User: The target is a thioredoxin-dependent peroxiredoxin from Actinomycetes: MLDPGARLPAFALPDQDGTLVSSTSLAGHWALLWWYPRAGSPGCTIEGQELRDRAEQFRAAGCLIVGLSFDTPEENRAWAEEQGFEFPLLSDVDHSVGRLFGVERAPDDQYAAFPLRVSYLVDPAGVVRRTYAVAGVQDHAVSVLSTLTGLRSP

The starting minibinder is: QKRRDYKREAEKAFVVLEEKIMKIARRMGFTGSELRKLMDEADFIFYEVVKNDLKKGEKSTAKELIEKALKQIYKIMKKMYKMRKKSSNKQ

This is the structural model for those sequences.
Amino acid sequence: MLDPGARLPAFALPDQDGTLVSSTSLAGHWALLWWYPRAGSPGCTIEGQELRDRAEQFRAAGCLIVGLSFDTPEENRAWAEEQGFEFPLLSDVDHSVGRLFGVERAPDDQYAAFPLRVSYLVDPAGVVRRTYAVAGVQDHAVSVLSTLTGLRSP
Amino acid sequence: QKRRDYKREAEKAFVVLEEKIMKIARRMGFTGSELRKLMDEADFIFYEVVKNDLKKGEKSTAKELIEKALKQIYKIMKKMYKMRKKSSNKQ
Repeated sequence: MLDPGARLPAFALPDQDGTLVSSTSLAGHWALLWWYPRAGSPGCTIEGQELRDRAEQFRAAGCLIVGLSFDTPEENRAWAEEQGFEFPLLSDVDHSVGRLFGVERAPDDQYAAFPLRVSYLVDPAGVVRRTYAVAGVQDHAVSVLSTLTGLRSP
Repeated sequence: QKRRDYKREAEKAFVVLEEKIMKIARRMGFTGSELRKLMDEADFIFYEVVKNDLKKGEKSTAKELIEKALKQIYKIMKKMYKMRKKSSNKQ
């Protein structure tokens, strides 16, 4: 996992509509880079719903939400349509970006085909300000917003 | 329609499952990365339980889905507990 203070790795990945989203498009914005293990799982769905339901609070805080996983654009699109997710869901199907973010699992992990459940809160300068190794899927969005409010205060 | 309702009920059931696992894991002394590992595996396990029910046309209740998943998760907790006793508390 990346530690606070690390620079955001460079990437360009397709979202659920096939549109390339690059790391450079995040410049000037706070961003939550939300790595989820598997599109459609109950836990990932609850995390996504909590983010979706607070989209206005993230927008008001100047924070983009960008999901990332090893799922295909087609899998992500189906999930986004079912759930009403409007934020981009990026597909890292060869795991190369996940490697740069340090979210690959050990090769002998029975779930090695999926990334870790990790989020990065990145500031407008592209610096990781907080790393979340997520355990509580219901609480994640609120936890990020609480942290973000604290970090934006002088 | 009924398939979507079933999926929504399964999501609510996962919330209850998560709470149960966290409570048990903390009593067993699991913290940090151990707790995250358990919750991660719980999601994978629960997803397979729900998918198998859908394939078979079964309509398990929330309680039944939780119980099916917990049976497998307890095995994982036992393995992790054994490994914890084998290693000194690194933390």

Where do they meet?

Model: Two binder helices cover the target's stretch from Pro37 to Ile46. Helix 1 also reaches the target's Ala135 to Gln138 loop, while helix 2 meets its Arg105, Tyr111, Phe114 and Arg117. All structures and binding effects here are inferred by computation, not observed.

User: The binder's Glu11, in helix 1, touches target Thr45 and hydrogen-bonds to Gln49. What does Glu11 to Leu do?

Model: Predicted binding is stronger, and this becomes the parent sequence. Leucine gives up the hydrogen bond but rests against target Pro42 and Thr45, whose nonpolar surfaces probably suit it better than a charge.

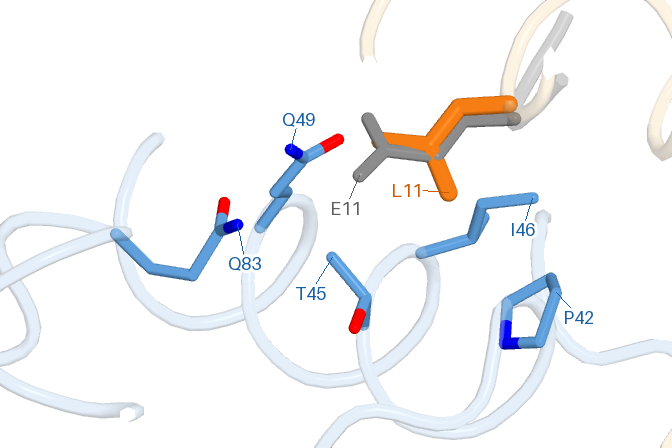
Glu11 to Leu near target Pro42, Thr45 and Gln49, with the old side chain gray, the new one orange and target residues blue. Dashes in these pictures mark polar contacts in a single prediction; the text follows the consensus of the predictions, so the two can differ.

User: Lys37, in helix 2, has no lasting target contact. What about Lys37 to Tyr?

Model: Predicted binding is essentially unchanged, so the parent sequence stays. The tyrosine only grazes target Gln110, apparently too little to matter.

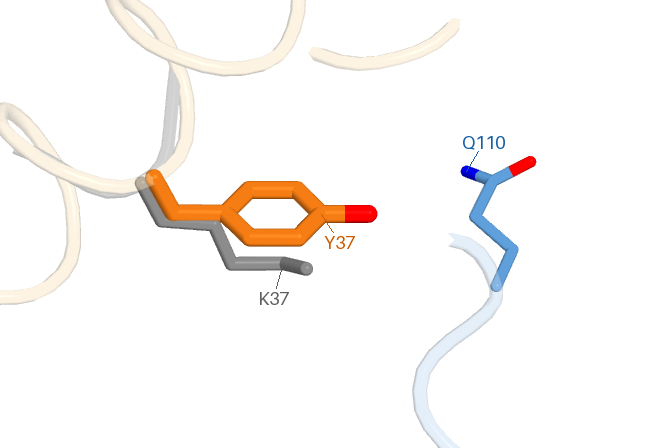
Lys37 to Tyr beside target Gln110.

User: Next come Leu11 to Phe, Arg36 to Lys and Asp43 to Gly. Leu11 touches target Pro42 and Thr45, and Arg36 lies along Ala133 to Ala135. Asp43 hydrogen-bonds to Ser41 and the Gly43 backbone and pairs with Arg117.

Model: This design underperforms badly in silico. Phenylalanine keeps leucine's partners, lysine retains only target Ala133, and glycine holds nothing. Losing the aspartate's polar network is a plausible cause, though the mutations are not separated.

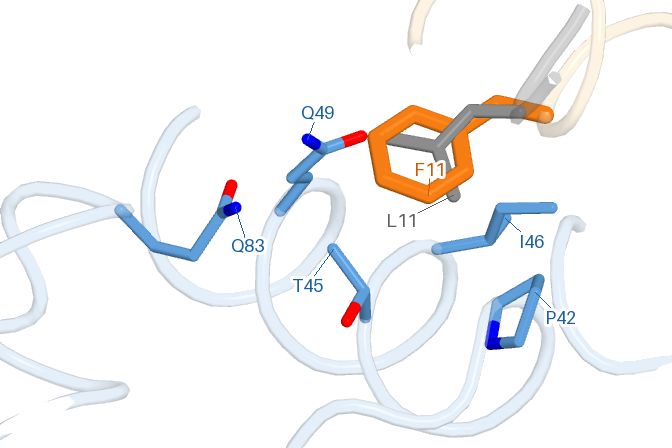
Leu11 to Phe near target Pro42, Thr45 and Ile46.

User: Phe44, in helix 2, sits against target Pro37, Arg38, Tyr111 and Phe114. How does Phe44 to Ile fare?

Model: Predicted binding is much weaker. Isoleucine keeps only Tyr111 and Phe114, and binder Glu48 loses its salt bridge to target Arg38. A short side chain branching close to the backbone may fit this site poorly.

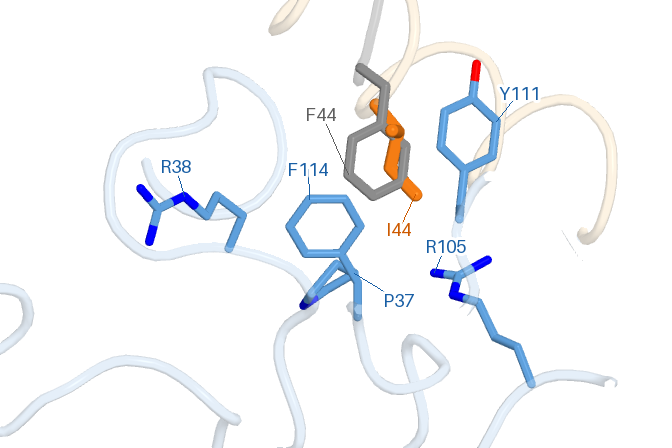
Phe44 to Ile among target Pro37, Arg38, Tyr111 and Phe114.

User: What about Lys7 to Gln, Leu11 to Tyr and Asp43 to Pro? Lys7 forms a salt bridge with target Glu82, Leu11 covers Pro42 and Thr45, and Asp43 links Ser41, Gly43 and Arg117.

Model: The design falls far below the parent sequence in silico, with no reliable placement on the target. Proline removes the aspartate's charge and could distort helix 2, but either other mutation may contribute.

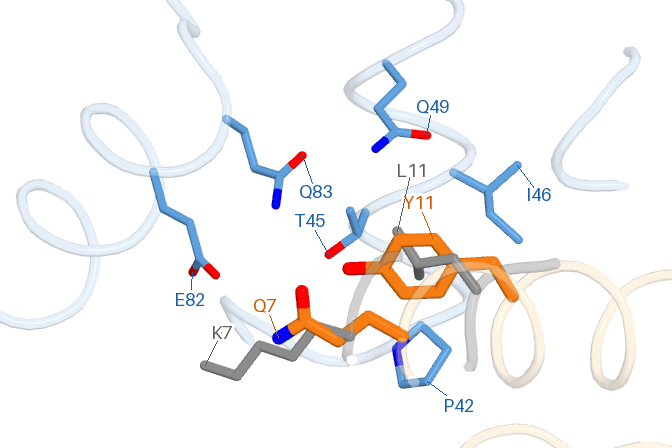
Leu11 to Tyr and Lys7 to Gln, with target Pro42, Thr45 and Glu82.

User: Asp40, in helix 2, forms a salt bridge with target Arg105. And Asp40 to Gly?

Model: Predicted binding holds about level, and the parent sequence remains. Glycine makes no lasting contact, so that salt bridge seems dispensable here.

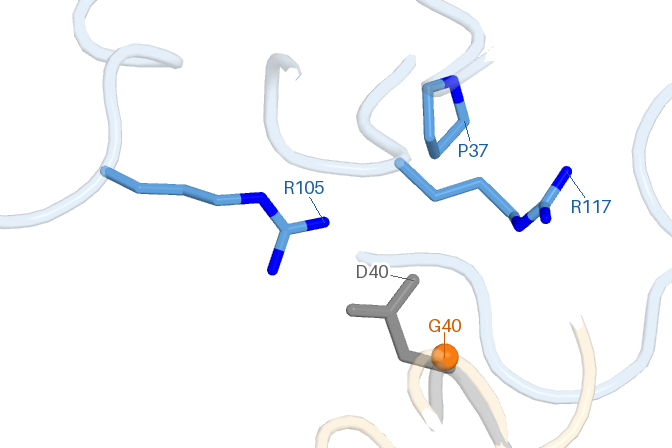
Asp40 to Gly near target Arg105 and Arg117.

User: Suppose Asp40 to Gly comes with Phe14 to Asn and Glu41 to Tyr. Phe14, in helix 1, covers target Pro42, Gly43 and Ile46, while Glu41 touches Tyr111.

Model: Then predicted binding is far weaker. Asparagine loses target Gly43, and tyrosine adds a hydrogen bond to Asp109. Since Asp40 to Gly is tolerated alone, suspicion falls on the others, especially a small polar residue replacing a ring on a nonpolar patch.

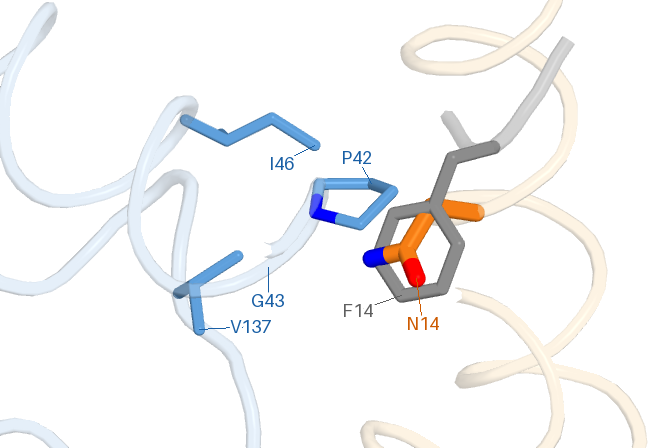
Phe14 to Asn near target Pro42, Gly43 and Ile46.

User: Back at Phe44, against target Pro37, Arg38, Tyr111 and Phe114, what does Phe44 to Gln do?

Model: It underperforms in silico, though less severely than isoleucine. Glutamine keeps Tyr111 and Phe114 and hydrogen-bonds to Arg38. Its unbranched stem may fit better, while its polar tip probably suits the aromatic neighbors poorly.

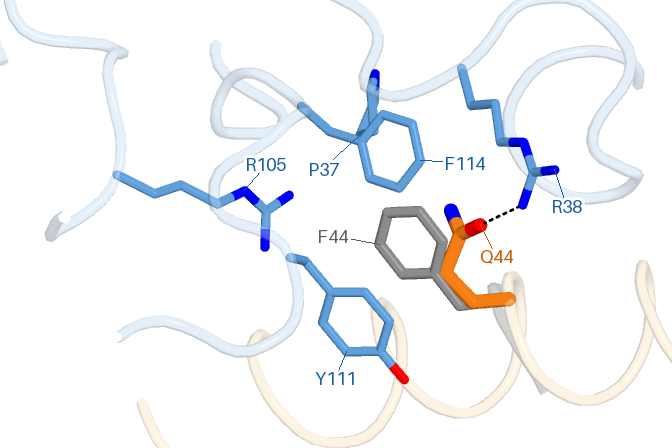
Phe44 to Gln among target Arg38, Tyr111 and Phe114.

User: Now Phe44 to Met, at that same site, joins Val15 to Gln and Glu48 to Trp. Val15 touches target Gln138, and Glu48 pairs with Arg38.

Model: This design outperforms in silico and becomes the parent sequence, with all these mutations carried forward. Gln15 touches target Ile46 and adds a hydrogen bond to Gln138 involving the backbone, while binder Glu18 also engages that loop more fully. Met44 keeps Tyr111 and Phe114, and Trp48 has no stable partner. A firmer hold on the loop may explain the gain, but no mutation is isolated.

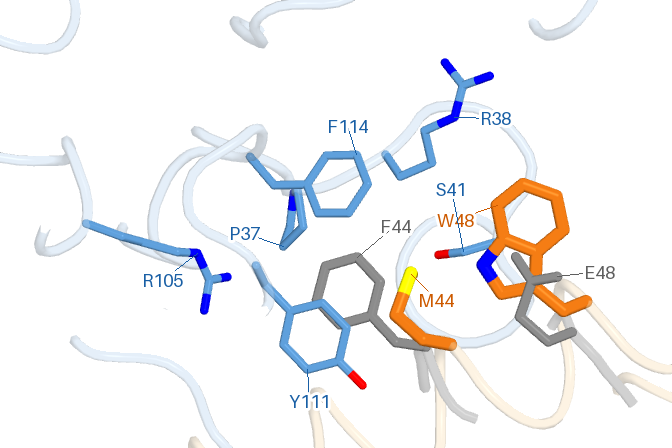
Phe44 to Met and Glu48 to Trp, with target Arg38, Tyr111 and Phe114.

User: What of Phe14 to His, Glu19 to Tyr and Leu35 to Ile? Phe14 covers target Pro42, Gly43 and Ile46, Glu19 brushes Gln138, and Leu35 touches Ala135.

Model: Predicted binding becomes much weaker. Histidine keeps the same partners, while Tyr19 and Ile35 have none, and binder Asp43 loses its hydrogen bond to target Ser41. The more polar ring could be a poorer match, though the blame may be shared.

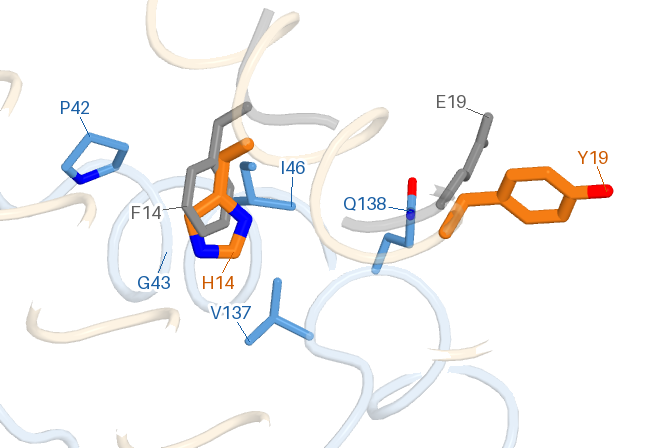
Phe14 to His and Glu19 to Tyr, with target Pro42, Ile46 and Gln138.

User: Lys37 still has no lasting target contact. What does Lys37 to Tyr do in this parent sequence?

Model: Here it underperforms sharply in silico. Tyrosine finds no partner either. Binder Leu35 loses target Ala135 and binder Glu18 loses its bond to the Gln138 backbone, but these shifts hardly explain so large a drop. A mutation's predicted effect can depend on the surrounding sequence.

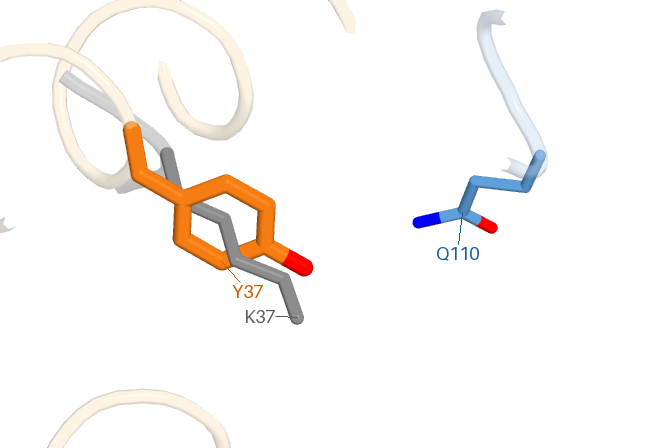
Lys37 to Tyr with target Gln110.

User: Consider Arg36 to Ser, Met44 to Ile and Phe46 to Met. Arg36 lines target Ala133 to Ala135, Met44 meets Tyr111 and Phe114, and Phe46 touches Pro42.

Model: The result is far weaker predicted binding. Serine hydrogen-bonds to the backbone of target Ala133 and Val134, isoleucine adds Pro37, and methionine keeps Pro42. However, helix 1 loosens its hold on target Gln138. Isoleucine at 44 is a suspect, given its earlier result alone.

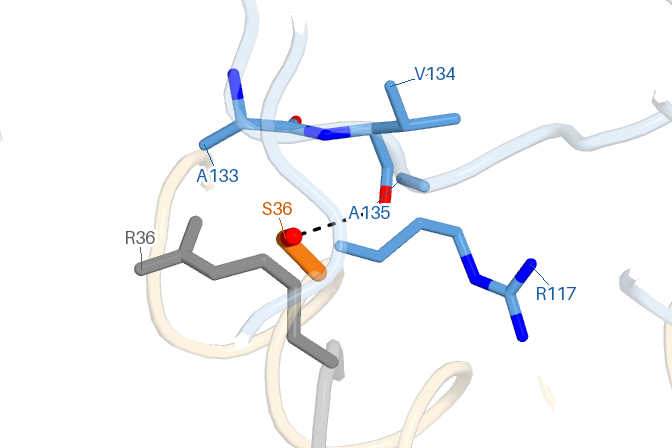
Arg36 to Ser beside target Ala133, Val134 and Ala135.

User: How about Gln15 to Glu, Glu18 to Met and Met39 to Arg? Gln15 touches target Ile46 and Gln138, Glu18 hydrogen-bonds to the Val137 and Gln138 backbone, and Met39 skims Ala135.

Model: In silico this underperforms heavily, and no dependable bound arrangement emerges. Methionine cannot reproduce glutamate's hydrogen bonds, which may matter, as may the new charges at 15 and 39.

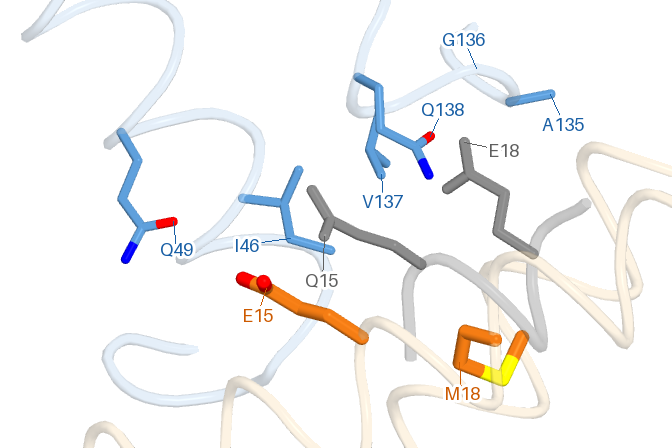
Glu18 to Met and Gln15 to Glu, with target Ile46, Val137 and Gln138.

User: And Arg36 to Ser alone, where the arginine runs along target Ala133 to Ala135?

Model: Predicted binding is much weaker. Serine touches Ala133 and hydrogen-bonds to the Val134 backbone, but both it and binder Leu35 lose Ala135. Arginine's long side chain probably supplies coverage that a small hydrogen-bonding group cannot replace.

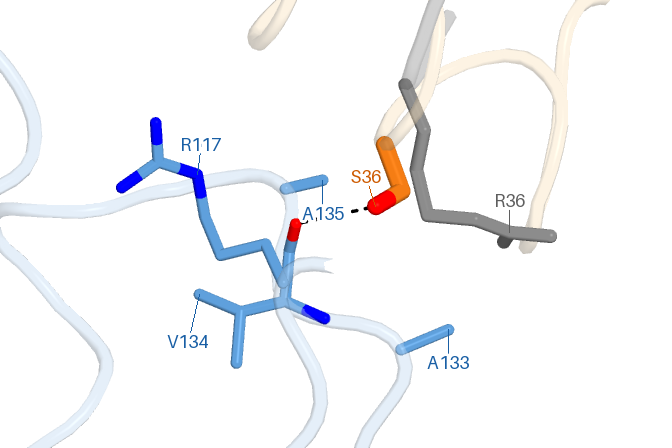
Arg36 to Ser near target Arg117 and Ala133 to Ala135.

User: Take Phe14 to Leu, Glu18 to Ala and Tyr47 to His. Phe14 covers target Pro42, Gly43 and Ile46, and Glu18 holds Gly136 to Gln138. Tyr47 lies against Gly40 and Ser41 and hydrogen-bonds to Arg38.

Model: This design underperforms by a wide margin in silico, and its position on the target is uncertain. Each mutation shrinks an interface side chain, so lost coverage is a likely cause, with the individual shares unknown.

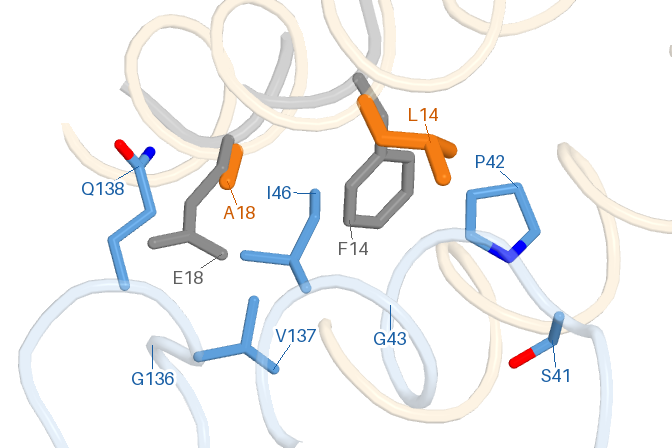
Phe14 to Leu and Glu18 to Ala, laid onto the parent sequence's pose near target Pro42, Ile46 and Val137.

User: Ala10, in helix 1, has no persistent target contact. What happens with Ala10 to Gly?

Model: Predicted binding is far weaker. Glycine has no target partner either, so direct contacts offer no explanation. Its flexibility may destabilize the helix carrying binder Leu11, Phe14 and Glu18.

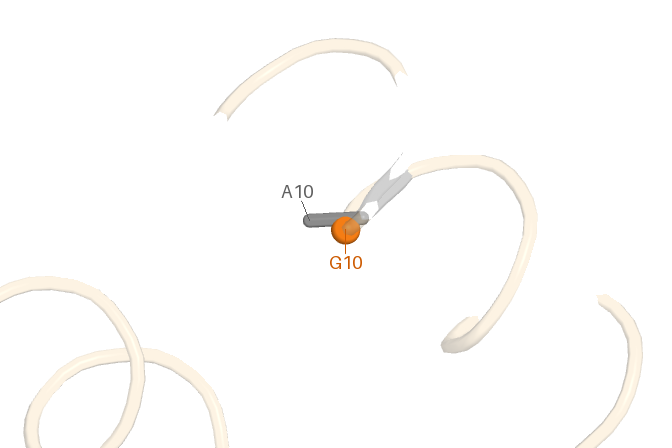
Ala10 to Gly, with no target residue close enough to draw.

User: What about Glu19 to Lys, Asp40 to Ala and Glu41 to Asp? Glu19 brushes target Gln138, Asp40 pairs with Arg105, and Glu41 hydrogen-bonds to Tyr111.

Model: Predicted binding is weaker. Lys19 has no partner, and Ala40 touches target Leu116. Asp41 takes over the Arg105 salt bridge but sits near the target's negatively charged Asp109. That repulsion and rearranged contacts at target Gln138 may both contribute.

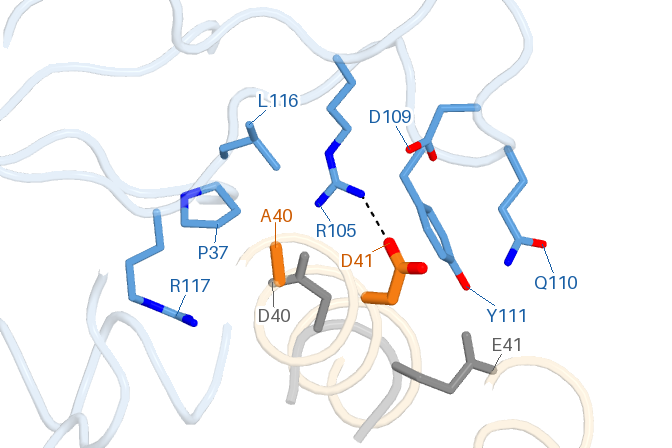
Glu41 to Asp and Asp40 to Ala, with target Arg105, Asp109, Tyr111 and Leu116.

User: Which design comes out best overall?

Model: The one carrying Glu11 to Leu, Val15 to Gln, Phe44 to Met and Glu48 to Trp. Its modelled interface is confident, and its predicted binding is far stronger than the starting design's.

Its sequence is: QKRRDYKREALKAFQVLEEKIMKIARRMGFTGSELRKLMDEADMIFYWVVKNDLKKGEKSTAKELIEKALKQIYKIMKKMYKMRKKSSNKQ

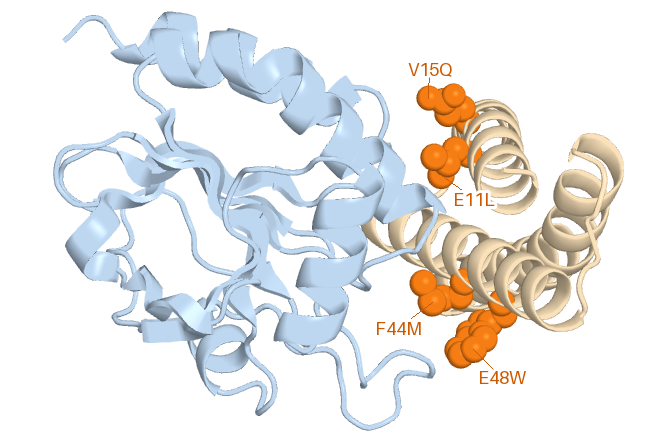
The whole final complex, with the target pale blue, the binder pale orange and side chains that differ from the start as orange spheres.

User: What does this target want from a binder?

Model: On helix 1, the predictions favor nonpolar cover for target Pro42, Thr45 and Ile46, supplied by Leu11 and Phe14, with polar Gln15 and Glu18 holding the loop around target Gln138. On helix 2, they favor a long Arg36 along target Ala133 to Ala135, and Phe or Met at 44 against target Tyr111 and Phe114. They also favor keeping Asp43 by target Ser41 and Arg117, and Tyr47 by target Arg38. The evidence for binder positions 14, 15, 18, 43 and 47, and for Met44, comes only from combined mutations.

The predictions disfavor Ile or Gln at 44, Ser at 36, Gly at 10 and, in the best design, Tyr at 37. The binder's Asp40 salt bridge appears optional, at least in the earlier parent sequence.